# Tuning an antibody Fv against a ferredoxin subunit

The target was the ferredoxin subunit of a non-heme iron oxygenase from Actinomycetes, possibly a single domain of it.

Target sequence: MSLLPAAQLADLVEGEPHAVTVGDTDVVLVKIENEIHCIRDLCSHGQVPLSEGDVDLDDCTIECYLHGSAFDLRTGVPTCLPATEPVSIYPTKVEGETVLVELPEQGDNA

Starting antibody Fv: VH: EVQLQQSGPELEKPGASVKISCKASGYTFTSRIMNWVKQSNGKSLEWIGNIKVRSDRTSYNQKFKGRATLTVDKSSSTAYMQLKSLTSEDSAVYYCARTYRRGIQLAYWGQGTTLTVSS VL: DIQMTQSPASLSASVGETVTITCRASKNIDIFLAWYQQKQGKSPQLLVYNADNLFEGVPSRFSGSGSGTQFSLKINSLQPEDFGSYYCQHGDDKGLTFGGGTKLEIK

The predicted pose of the binder on its target:
């Protein structure tokens, strides 16, 4: 697991998806209250970027724009059809002004 | 209330360009996708393209690629469609239309902008 | 490439009649089909999404049905305001495709 810089904290707006590529992984960051969620930027059903969908602050979900699948930002689990497969989530950390994302290291078996 | 207010009618000559505006209100402009649709002879509906307003990412019907350009001004909540190298086949009514919350269906439409291209 | 074949192209009917308009997709589109109504001189308006869900404010005399490749819009007990044109539409990540339309005229 590698902790990589993803974004500046000041660039995150409450409830607005922030698309970024961290290493070789496309992710979307969503700030809700004092937590920063990180989910893979790819709907498991429609195969389009989740960052182009809508965030529901009350449900803590992000919606795929294509067919209306939604995913829990805390778990990556779909909360409505047609998606049935989860989307990867990643831990985040704020160090100073920088948001870091924890990603699996390629080839790391330790 | 969601409203899409388009710019007025356009009269142009072949070879010119036109830029049609669509001012959005009643919702968060960056939260939805704006589509553009051409209607010829009061009948045929053709999708021109869309713009994902948050990212500025565009997709175009191949028929219009290279001639149509979709842009947004987030500060004024306004979408634009520019069409270059006009011919008489471009005479039509042009609509902006916003997606619904649960998919890509076009729930809200502008009033239409009539473009007439004649020599 | 998905083609949407809509039939009939035109239809004459009287107030109070029930009519059905059909739309065929060239390949399986599951339930992801919409219907629009366009009255003369007006913008299209969404009637039905996802094959059978009525959009807000659409009267219950309208109903959609179908899945896969065959879809229908049914209008029970036609009212004077129902005359106009009707379009089916499918969309995916490649874009949107409309049917050729059905003009519903008063008999």
């Amino acid at each position: 697991m590698s902790l990589l810089p993803a974004a500046q904290l000041a660039d995150l707006v409450e409830g607005e998806p922030h698309a970024v590529t961290v290493g070789d992984t496309d992710v979307v960051l969503v700030k809700i209250e004092n937590e920063i969620h990180c989910i893979r930027d790819l709907c498991s059903h429609g195969q389009v970027p989740l960052s182009e969908g809508d965030v529901d602050l009350d449900d803590c979900t992000i919606e795929c724009y294509l067919h209306g699948s939604a995913f829990d930002l805390r778990t990556g689990v779909p909360t409505c059809l047609p998606a049935t497969e989860p989307v990867s989530i990643y831990p985040t950390k704020v160090e100073g002004e920088t948001v870091l994302v924890e990603l699996p290291e390629q080839g790391d078996n330790a | 209330e969601v409203q899409l207010q388009q710019s007025g009618p356009e009269l142009e000559k072949p070879g010119a360009s036109v830029k049609i505006s669509c001012k959005a209100s009643g919702y968060t402009f960056t939260s939805r996708i704006m589509n553009w649709v051409k209607q010829s002879n009061g009948k045929s509906l053709e999708w021109i393209g869309n713009i994902k307003v948050r990212s500025d990412r565009t997709s175009y019907n191949q028929k219009f690629k290279g001639r149509a350009t979709l842009t947004v001004d987030k500060s004024s909540s306004t979408a634009y469609m520019q069409l270059k190298s006009l011919t008489s086949e471009d005479s039509a009514v042009y609509y902006c239309a916003r997606t619904y919350r649960r998919g890509i269906q076009l729930a809200y439409w502008g009033q239409g902008t009539t473009l007439t291209v004649s020599s | 490439d998905i083609q949407m074949t809509q039939s009939p192209a035109s239809l004459s009917a009287s107030v109070g009649e029930t009519v059905t308009i059909t739309c065929r997709a060239s390949k399986n589109i599951d339930i992801f089909l919409a219907w629009y109504q366009q009255k003369q001189g007006k913008s299209p308006q969404l009637l039905v999404y996802n094959a059978d869900n009525l959009f807000e404010g659409v009267p219950s005399r309208f109903s959609g049905s179908g899945s896969g490749t065959q879809f229908s819009l049914k209008i029970n007990s036609l009212q004077p305001e129902d005359f106009g044109s009707y379009y089916c539409q499918h969309g995916d990540d490649k874009g949107l495709t409309f049917g050729g339309g059905t003009k519903l005229e008063i008999k």

Residues are numbered sequentially along each chain, not by an antibody convention. All structures and binding outcomes here were computed, and none was measured.

The site combined acidic side chains, exposed backbone and a loop bearing target Tyr65, Leu66 and His67. In the starting design, heavy-chain Arg32 and Arg57 formed salt bridges with target Asp54 and Glu52, respectively. Heavy-chain Ile33, Lys52 and Ile104 gathered around target Tyr65, while light-chain Phe32 lay against target His67 and Pro82. Each trial was made on the best design so far and compared with it.

## Trial 1: Heavy-chain Arg54His

Heavy-chain Arg54, in CDR-H2, rested on target Pro17 and hydrogen-bonded to the backbone of target Ser51 and Gly53. With histidine there, the Fv was a poorer predicted binder, and the mutation was dropped.

The variant could not be placed reliably on the target, so its contacts were unknown. Histidine is shorter and usually uncharged, and it probably could not match arginine's reach to the backbone carbonyls.

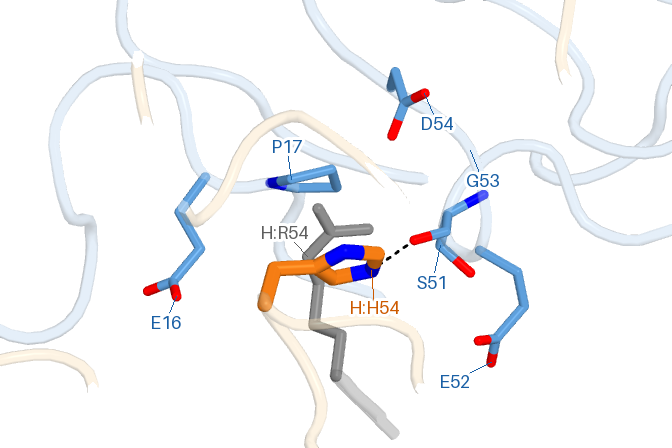
Heavy-chain Arg54His near target Pro17, Ser51 and Gly53, with the old side chain gray, the new one orange and target residues blue. The close-ups each come from a single predicted structure, whose polar contacts are dashed; only those that persist from model to model count as bonds in the text.

## Trial 2: Heavy-chain Ser55Gly

The neighboring heavy-chain Ser55 made a hydrogen bond to target Glu52. Replacing it with glycine gave a poorer predicted binder, so serine stayed.

No trustworthy binding arrangement emerged. Glycine has no hydroxyl to offer a carboxylate, and its flexibility may also have loosened the loop.

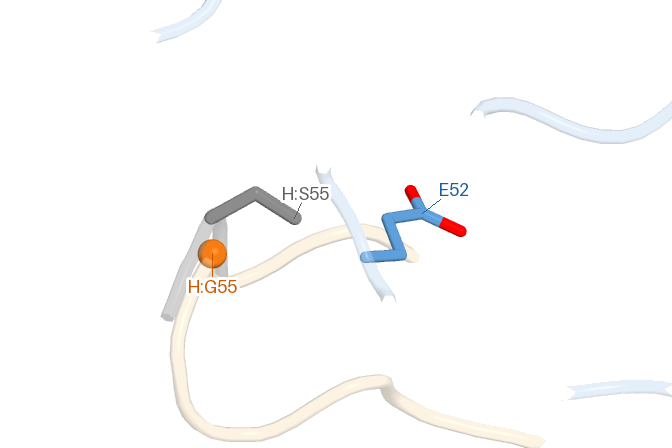
Heavy-chain Ser55Gly beside target Glu52.

## Trial 3: Heavy-chain Arg54Tyr

Tyrosine replaced the heavy-chain arginine that spanned target Pro17 and the backbone of Ser51 and Gly53. The result was a poorer predicted binder and was not kept.

Its position on the target was uncertain. Aromatic rings can stack on proline, but tyrosine, like histidine, lacks the flexible stem and charged tip with several hydrogen-bond donors that seemed to suit this spot.

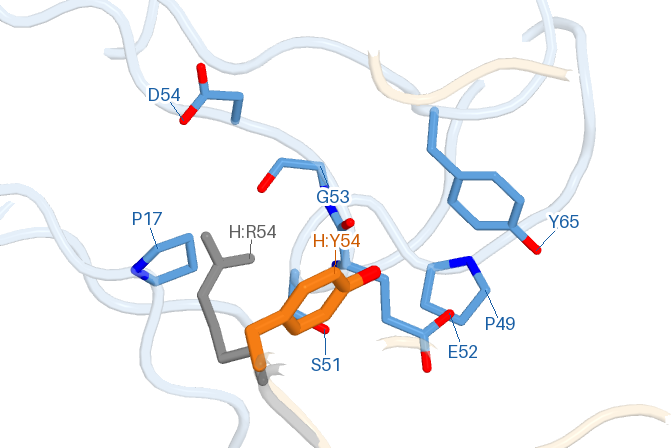
Heavy-chain Arg54Tyr, overlaid on the earlier design's pose, near target Pro17, Ser51 and Gly53.

## Trial 4: Heavy-chain Ile33Val

Heavy-chain Ile33, in CDR-H1, pressed against target Tyr65. Shortening it to valine produced a poorer predicted binder, and isoleucine was retained.

The modelled complex was too uncertain to show new contacts. Valine is just one carbon smaller, which suggested that the fit against the tyrosine ring had little slack.

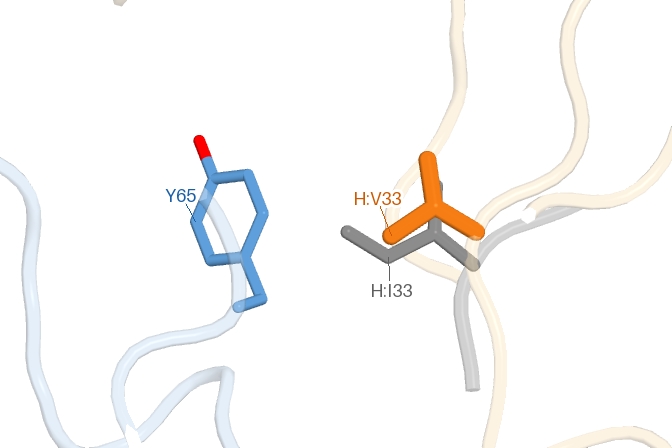
Heavy-chain Ile33Val beside target Tyr65.

## Trial 5: Heavy-chain Thr28Lys

Heavy-chain Thr28, also in CDR-H1, had no consistent contact with the target. The lysine variant was a better predicted binder and became the best design so far.

The new side chain lay against target Glu16 and formed a salt bridge with it. Its length and positive charge apparently recruited an acidic residue that threonine could not reach.

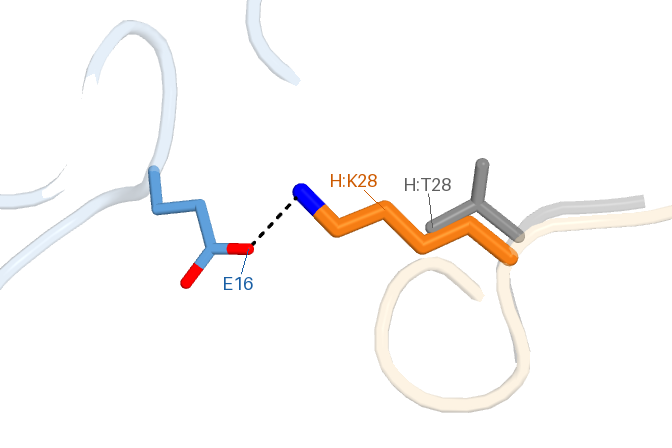
Heavy-chain Thr28Lys beside target Glu16.

## Trial 6: Heavy-chain Arg102Gly

Heavy-chain Arg102, in CDR-H3, only grazed target Glu63, His67, Gly68 and Cys80. Glycine made the Fv a far poorer predicted binder and was rejected.

No dependable model of the complex resulted. The light contacts had evidently understated this arginine's role, which may have involved placing positive charge near target Glu63 or steadying CDR-H3.

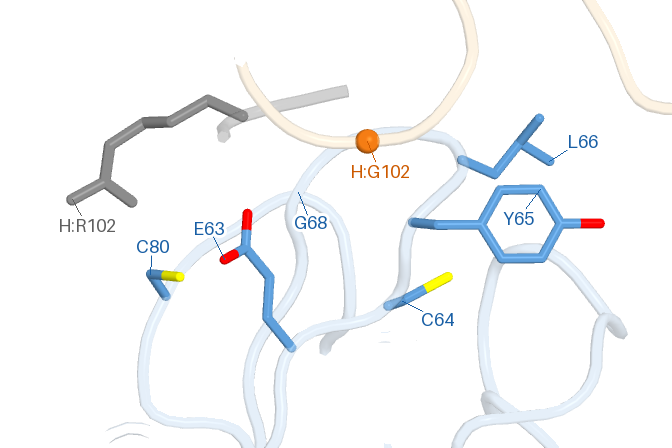
Heavy-chain Arg102Gly, overlaid on the earlier design's pose, near target Glu63, Gly68 and Cys80.

## Trial 7: Light-chain Lys94Ala

Light-chain Lys94, in CDR-L3, made no lasting contact with the target. Trimming it to alanine yielded a better predicted binder, which was carried forward.

Alanine made no lasting contact either. However, the adjacent light-chain Asp93 now packed against target Val48 and hydrogen-bonded to Tyr65, while light-chain Phe32 lost touch with target Pro82. The benefit was probably indirect, perhaps a resettling of the loop.

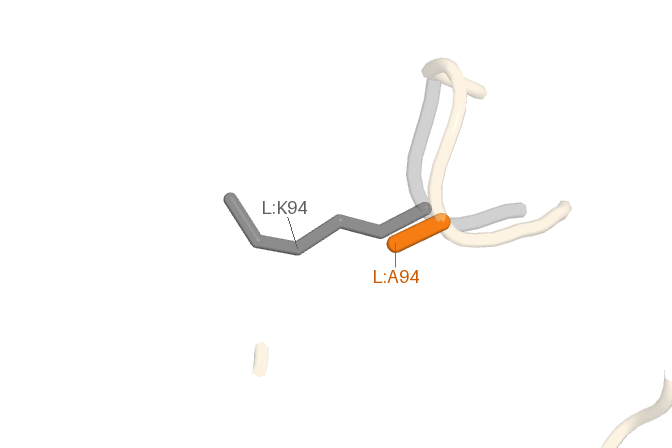
Light-chain Lys94Ala, with no target residue close enough to be drawn.

## Trial 8: Heavy-chain Lys52Phe + Tyr100Arg

Heavy-chain Lys52 lay against target Glu52 and Tyr65, whereas heavy-chain Tyr100 had no regular partner on the target. The double mutant was a better predicted binder and took over as the best design so far.

Phenylalanine kept both of the lysine's neighbors, and the new arginine made no stable contact. Heavy-chain Arg54 added a hydrogen bond to the backbone of target Glu52. Heavy-chain Arg102 settled against target Glu63 and gained a backbone-to-backbone hydrogen bond with Gly68, while light-chain Asp93 lost its bond to target Tyr65.

An aromatic ring may have suited target Tyr65, and arginine may have favored the acidic surface from a distance. Neither mutation was tested alone, so the credit belonged to the pair.

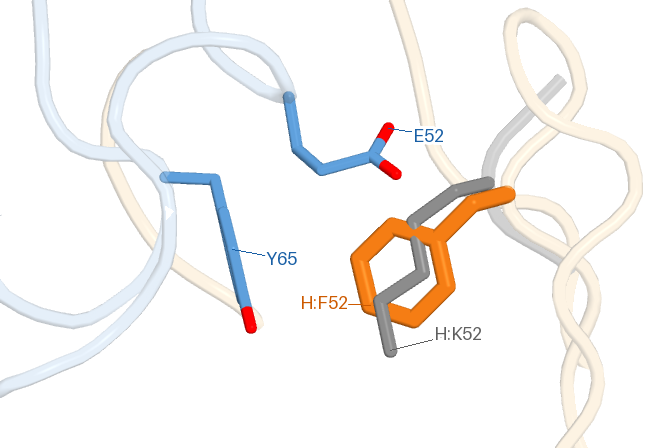
Heavy-chain Lys52Phe beside target Glu52 and Tyr65.

## Trial 9: Heavy-chain Asp56Gly + light-chain Asp92Glu

Heavy-chain Asp56 had no consistent target contact, and light-chain Asp92 merely brushed target Leu66. Mutating both gave a comparable predicted binder, and neither change was adopted.

Both replacements remained just as peripheral. Light-chain Asp93 regained its hydrogen bond to target Tyr65 and also packed against it, without evident benefit.

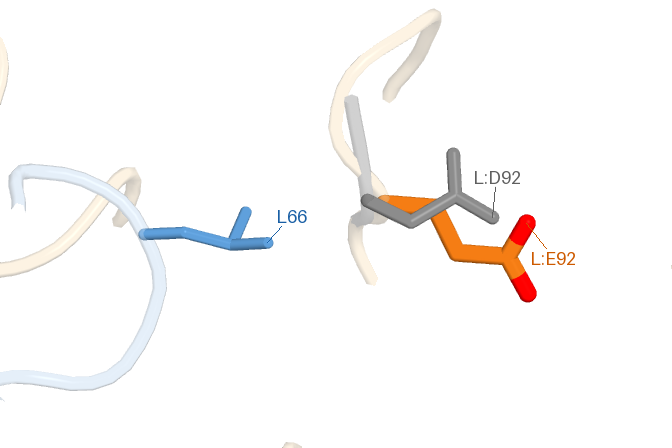
Light-chain Asp92Glu beside target Leu66.

## Trial 10: Light-chain Asp92Glu

Here light-chain Asp92, at the fringe of target Leu66, was lengthened on its own. The variant was neither a better nor a poorer predicted binder, and aspartate remained.

Glutamate still only skimmed the leucine, and light-chain Asp93 made the same additional contacts as in trial 9. The extra carbon seemed to matter little, as did the heavy-chain Asp56Gly that had accompanied it before.

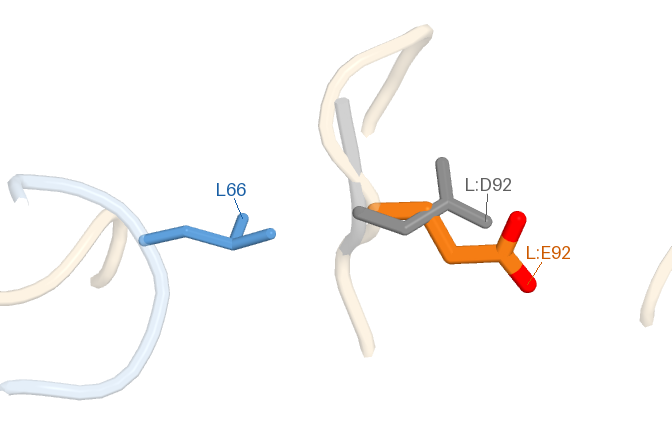
Light-chain Asp92Glu next to target Leu66.

## Trial 11: Heavy-chain Arg102Glu + light-chain Asp92Glu

Heavy-chain Arg102 by now packed against target Glu63, Gly68 and Cys80 and hydrogen-bonded to the Gly68 backbone. Light-chain Asp92 lightly touched target Leu66. With glutamate at both positions, the Fv was a far poorer predicted binder and was discarded.

Heavy-chain Glu102 sat against target Glu63, bringing two negative charges together. Heavy-chain Arg101 lost its salt bridges to target Asp56 and Glu63, and heavy-chain Gly103 lost its backbone bond to target Tyr65. The light chain gained backbone hydrogen bonds from Gly91 and Glu92 to target His67, and packing of Phe32 on target His45, but these did not compensate.

Since Asp92Glu alone had been neutral, Arg102Glu was the likely cause. As in trial 6, losing this arginine was costly, and repulsion probably contributed here.

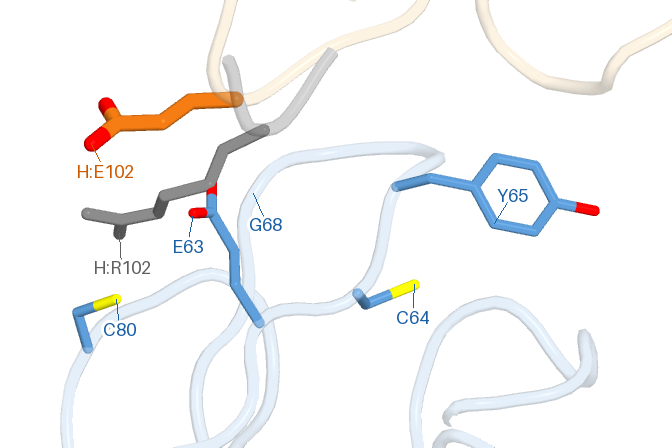
Heavy-chain Arg102Glu near target Glu63, Gly68 and Cys80.

## Trial 12: Heavy-chain Ser31Thr + Arg54Lys

Heavy-chain Ser31 grazed target Asp54. Heavy-chain Arg54 rested on target Pro17 and bonded to the backbone of Ser51, Glu52 and Gly53. These two conservative mutations made a poorer predicted binder and were set aside.

Threonine touched as lightly as serine had. Lysine kept the bonds to target Ser51 and Gly53 but lost Pro17 and the Glu52 backbone, while light-chain Asp93 recovered its bond to target Tyr65. Together with trials 1 and 3, this suggested a need for arginine's broad, flat tip beyond its charge, although a cost from threonine could not be excluded.

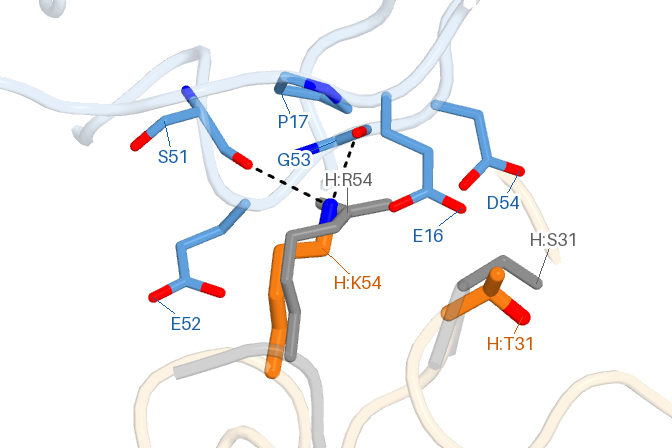
Heavy-chain Arg54Lys and Ser31Thr near target Pro17, Ser51, Glu52, Gly53 and Asp54.

## Trial 13: Light-chain Gly91Ala + Asp92Glu

Light-chain Gly91 had no persistent target contact, and light-chain Asp92 just reached target Leu66. The pair of mutations left an equivalent predicted binder and was not carried forward.

Alanine brushed target Leu66 and His67, and glutamate made a backbone hydrogen bond to His67. Light-chain Asp93 lost its packing on target Val48, so small gains and losses may have cancelled.

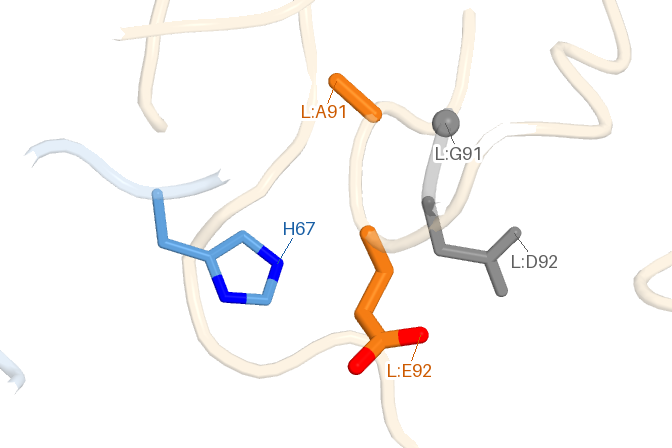
Light-chain Asp92Glu and Gly91Ala near target His67, with the old binder overlaid on the new pose.

## Trial 14: Heavy-chain Ser31Asn + Phe52Tyr

Heavy-chain Ser31 made glancing contact with target Asp54, and heavy-chain Phe52 packed against target Glu52 and Tyr65. A poorer predicted binder resulted, so both mutations were dropped.

Asparagine remained marginal. Tyrosine preserved the packing and added a hydrogen bond to target Tyr65, and heavy-chain Arg101 gained a salt bridge to target Asp54. These contacts did not explain the decline, which could not be assigned to either mutation.

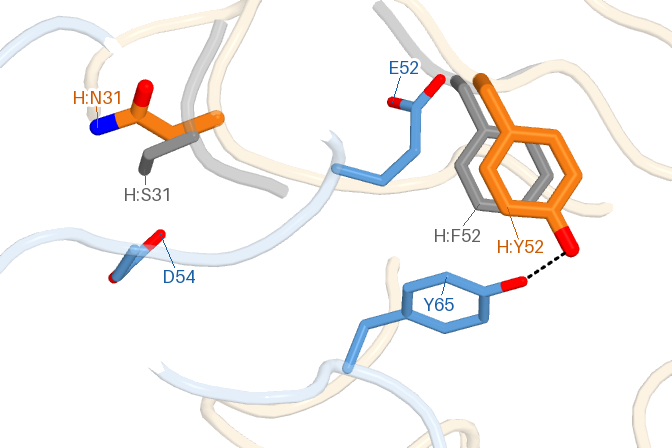
Heavy-chain Phe52Tyr and Ser31Asn near target Glu52, Asp54 and Tyr65.

## Trial 15: Heavy-chain Arg32Asn

Heavy-chain Arg32 formed a salt bridge with target Asp54. The asparagine variant was a far poorer predicted binder, and arginine was kept.

The short, neutral side chain had no stable contact with the target. Light-chain Phe32 returned to target Pro82, but that apparently did little to replace the charge pair.

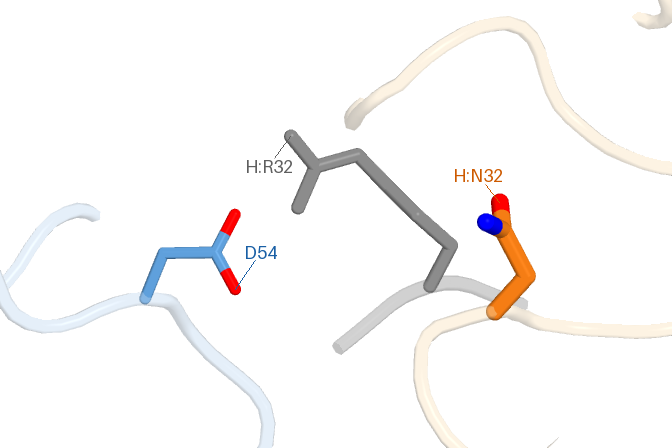
Heavy-chain Arg32Asn beside target Asp54.

## Trial 16: Light-chain Asn53Glu

Light-chain Asn53, in CDR-L2, had no regular contact with the target. Glutamate gave a similar predicted binder and was not adopted.

It also stayed clear of the target, which probably explained why the added negative charge was tolerated.

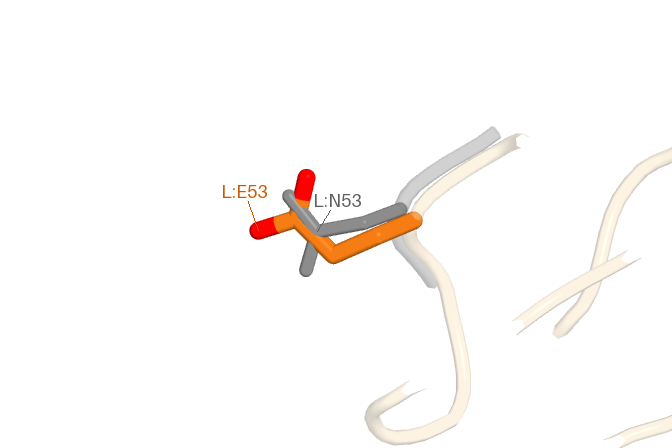
Light-chain Asn53Glu, with no target residue near enough to be shown.

## The final design

The best design overall came from trial 8. It carried heavy-chain Thr28Lys + Lys52Phe + Tyr100Arg and light-chain Lys94Ala. It was a far better predicted binder than the starting Fv, and its interface was modelled with confidence.

Final sequence: VH: EVQLQQSGPELEKPGASVKISCKASGYKFTSRIMNWVKQSNGKSLEWIGNIFVRSDRTSYNQKFKGRATLTVDKSSSTAYMQLKSLTSEDSAVYYCARTRRRGIQLAYWGQGTTLTVSS VL: DIQMTQSPASLSASVGETVTITCRASKNIDIFLAWYQQKQGKSPQLLVYNADNLFEGVPSRFSGSGSGTQFSLKINSLQPEDFGSYYCQHGDDAGLTFGGGTKLEIK

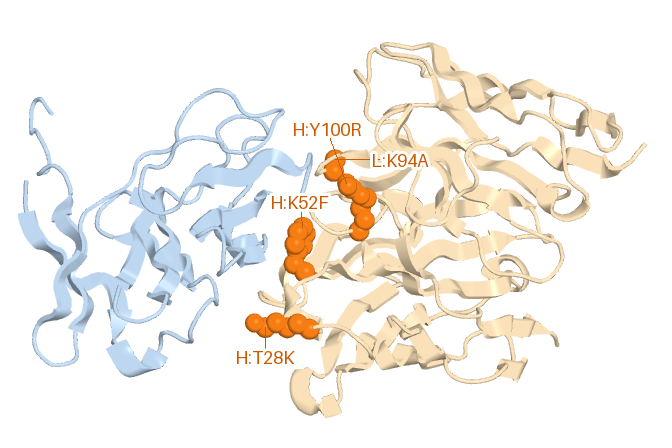
The whole final complex, with the target pale blue, the binder pale orange and side chains that differ from the start shown as orange spheres.

## What the target wants from a binder

The predictions favored long, positive side chains facing the target's acidic residues. Heavy-chain Lys28 paired with target Glu16, Arg32 with target Asp54, Arg57 with target Glu52, and Arg101 with target Asp56 and Glu63. Heavy-chain positions 54 and 102 favored arginine, which combined packing with hydrogen bonds to exposed target backbone.

Around target Tyr65, the favored design offered close nonpolar packing from heavy-chain Ile33, Phe52 and Ile104, plus a backbone bond from Gly103. Heavy-chain Ser55 supplied a hydroxyl for target Glu52. The light chain played a smaller part, with Phe32 on target His67, Asp93 on target Val48, and alanine preferred over lysine at its position 94.

The predictions argued against replacing heavy-chain Arg32, Arg54 or Arg102, shrinking heavy-chain Ile33 or Ser55, and placing an acid beside target Glu63. Extra contacts at the light-chain fringe did not by themselves make a better predicted binder.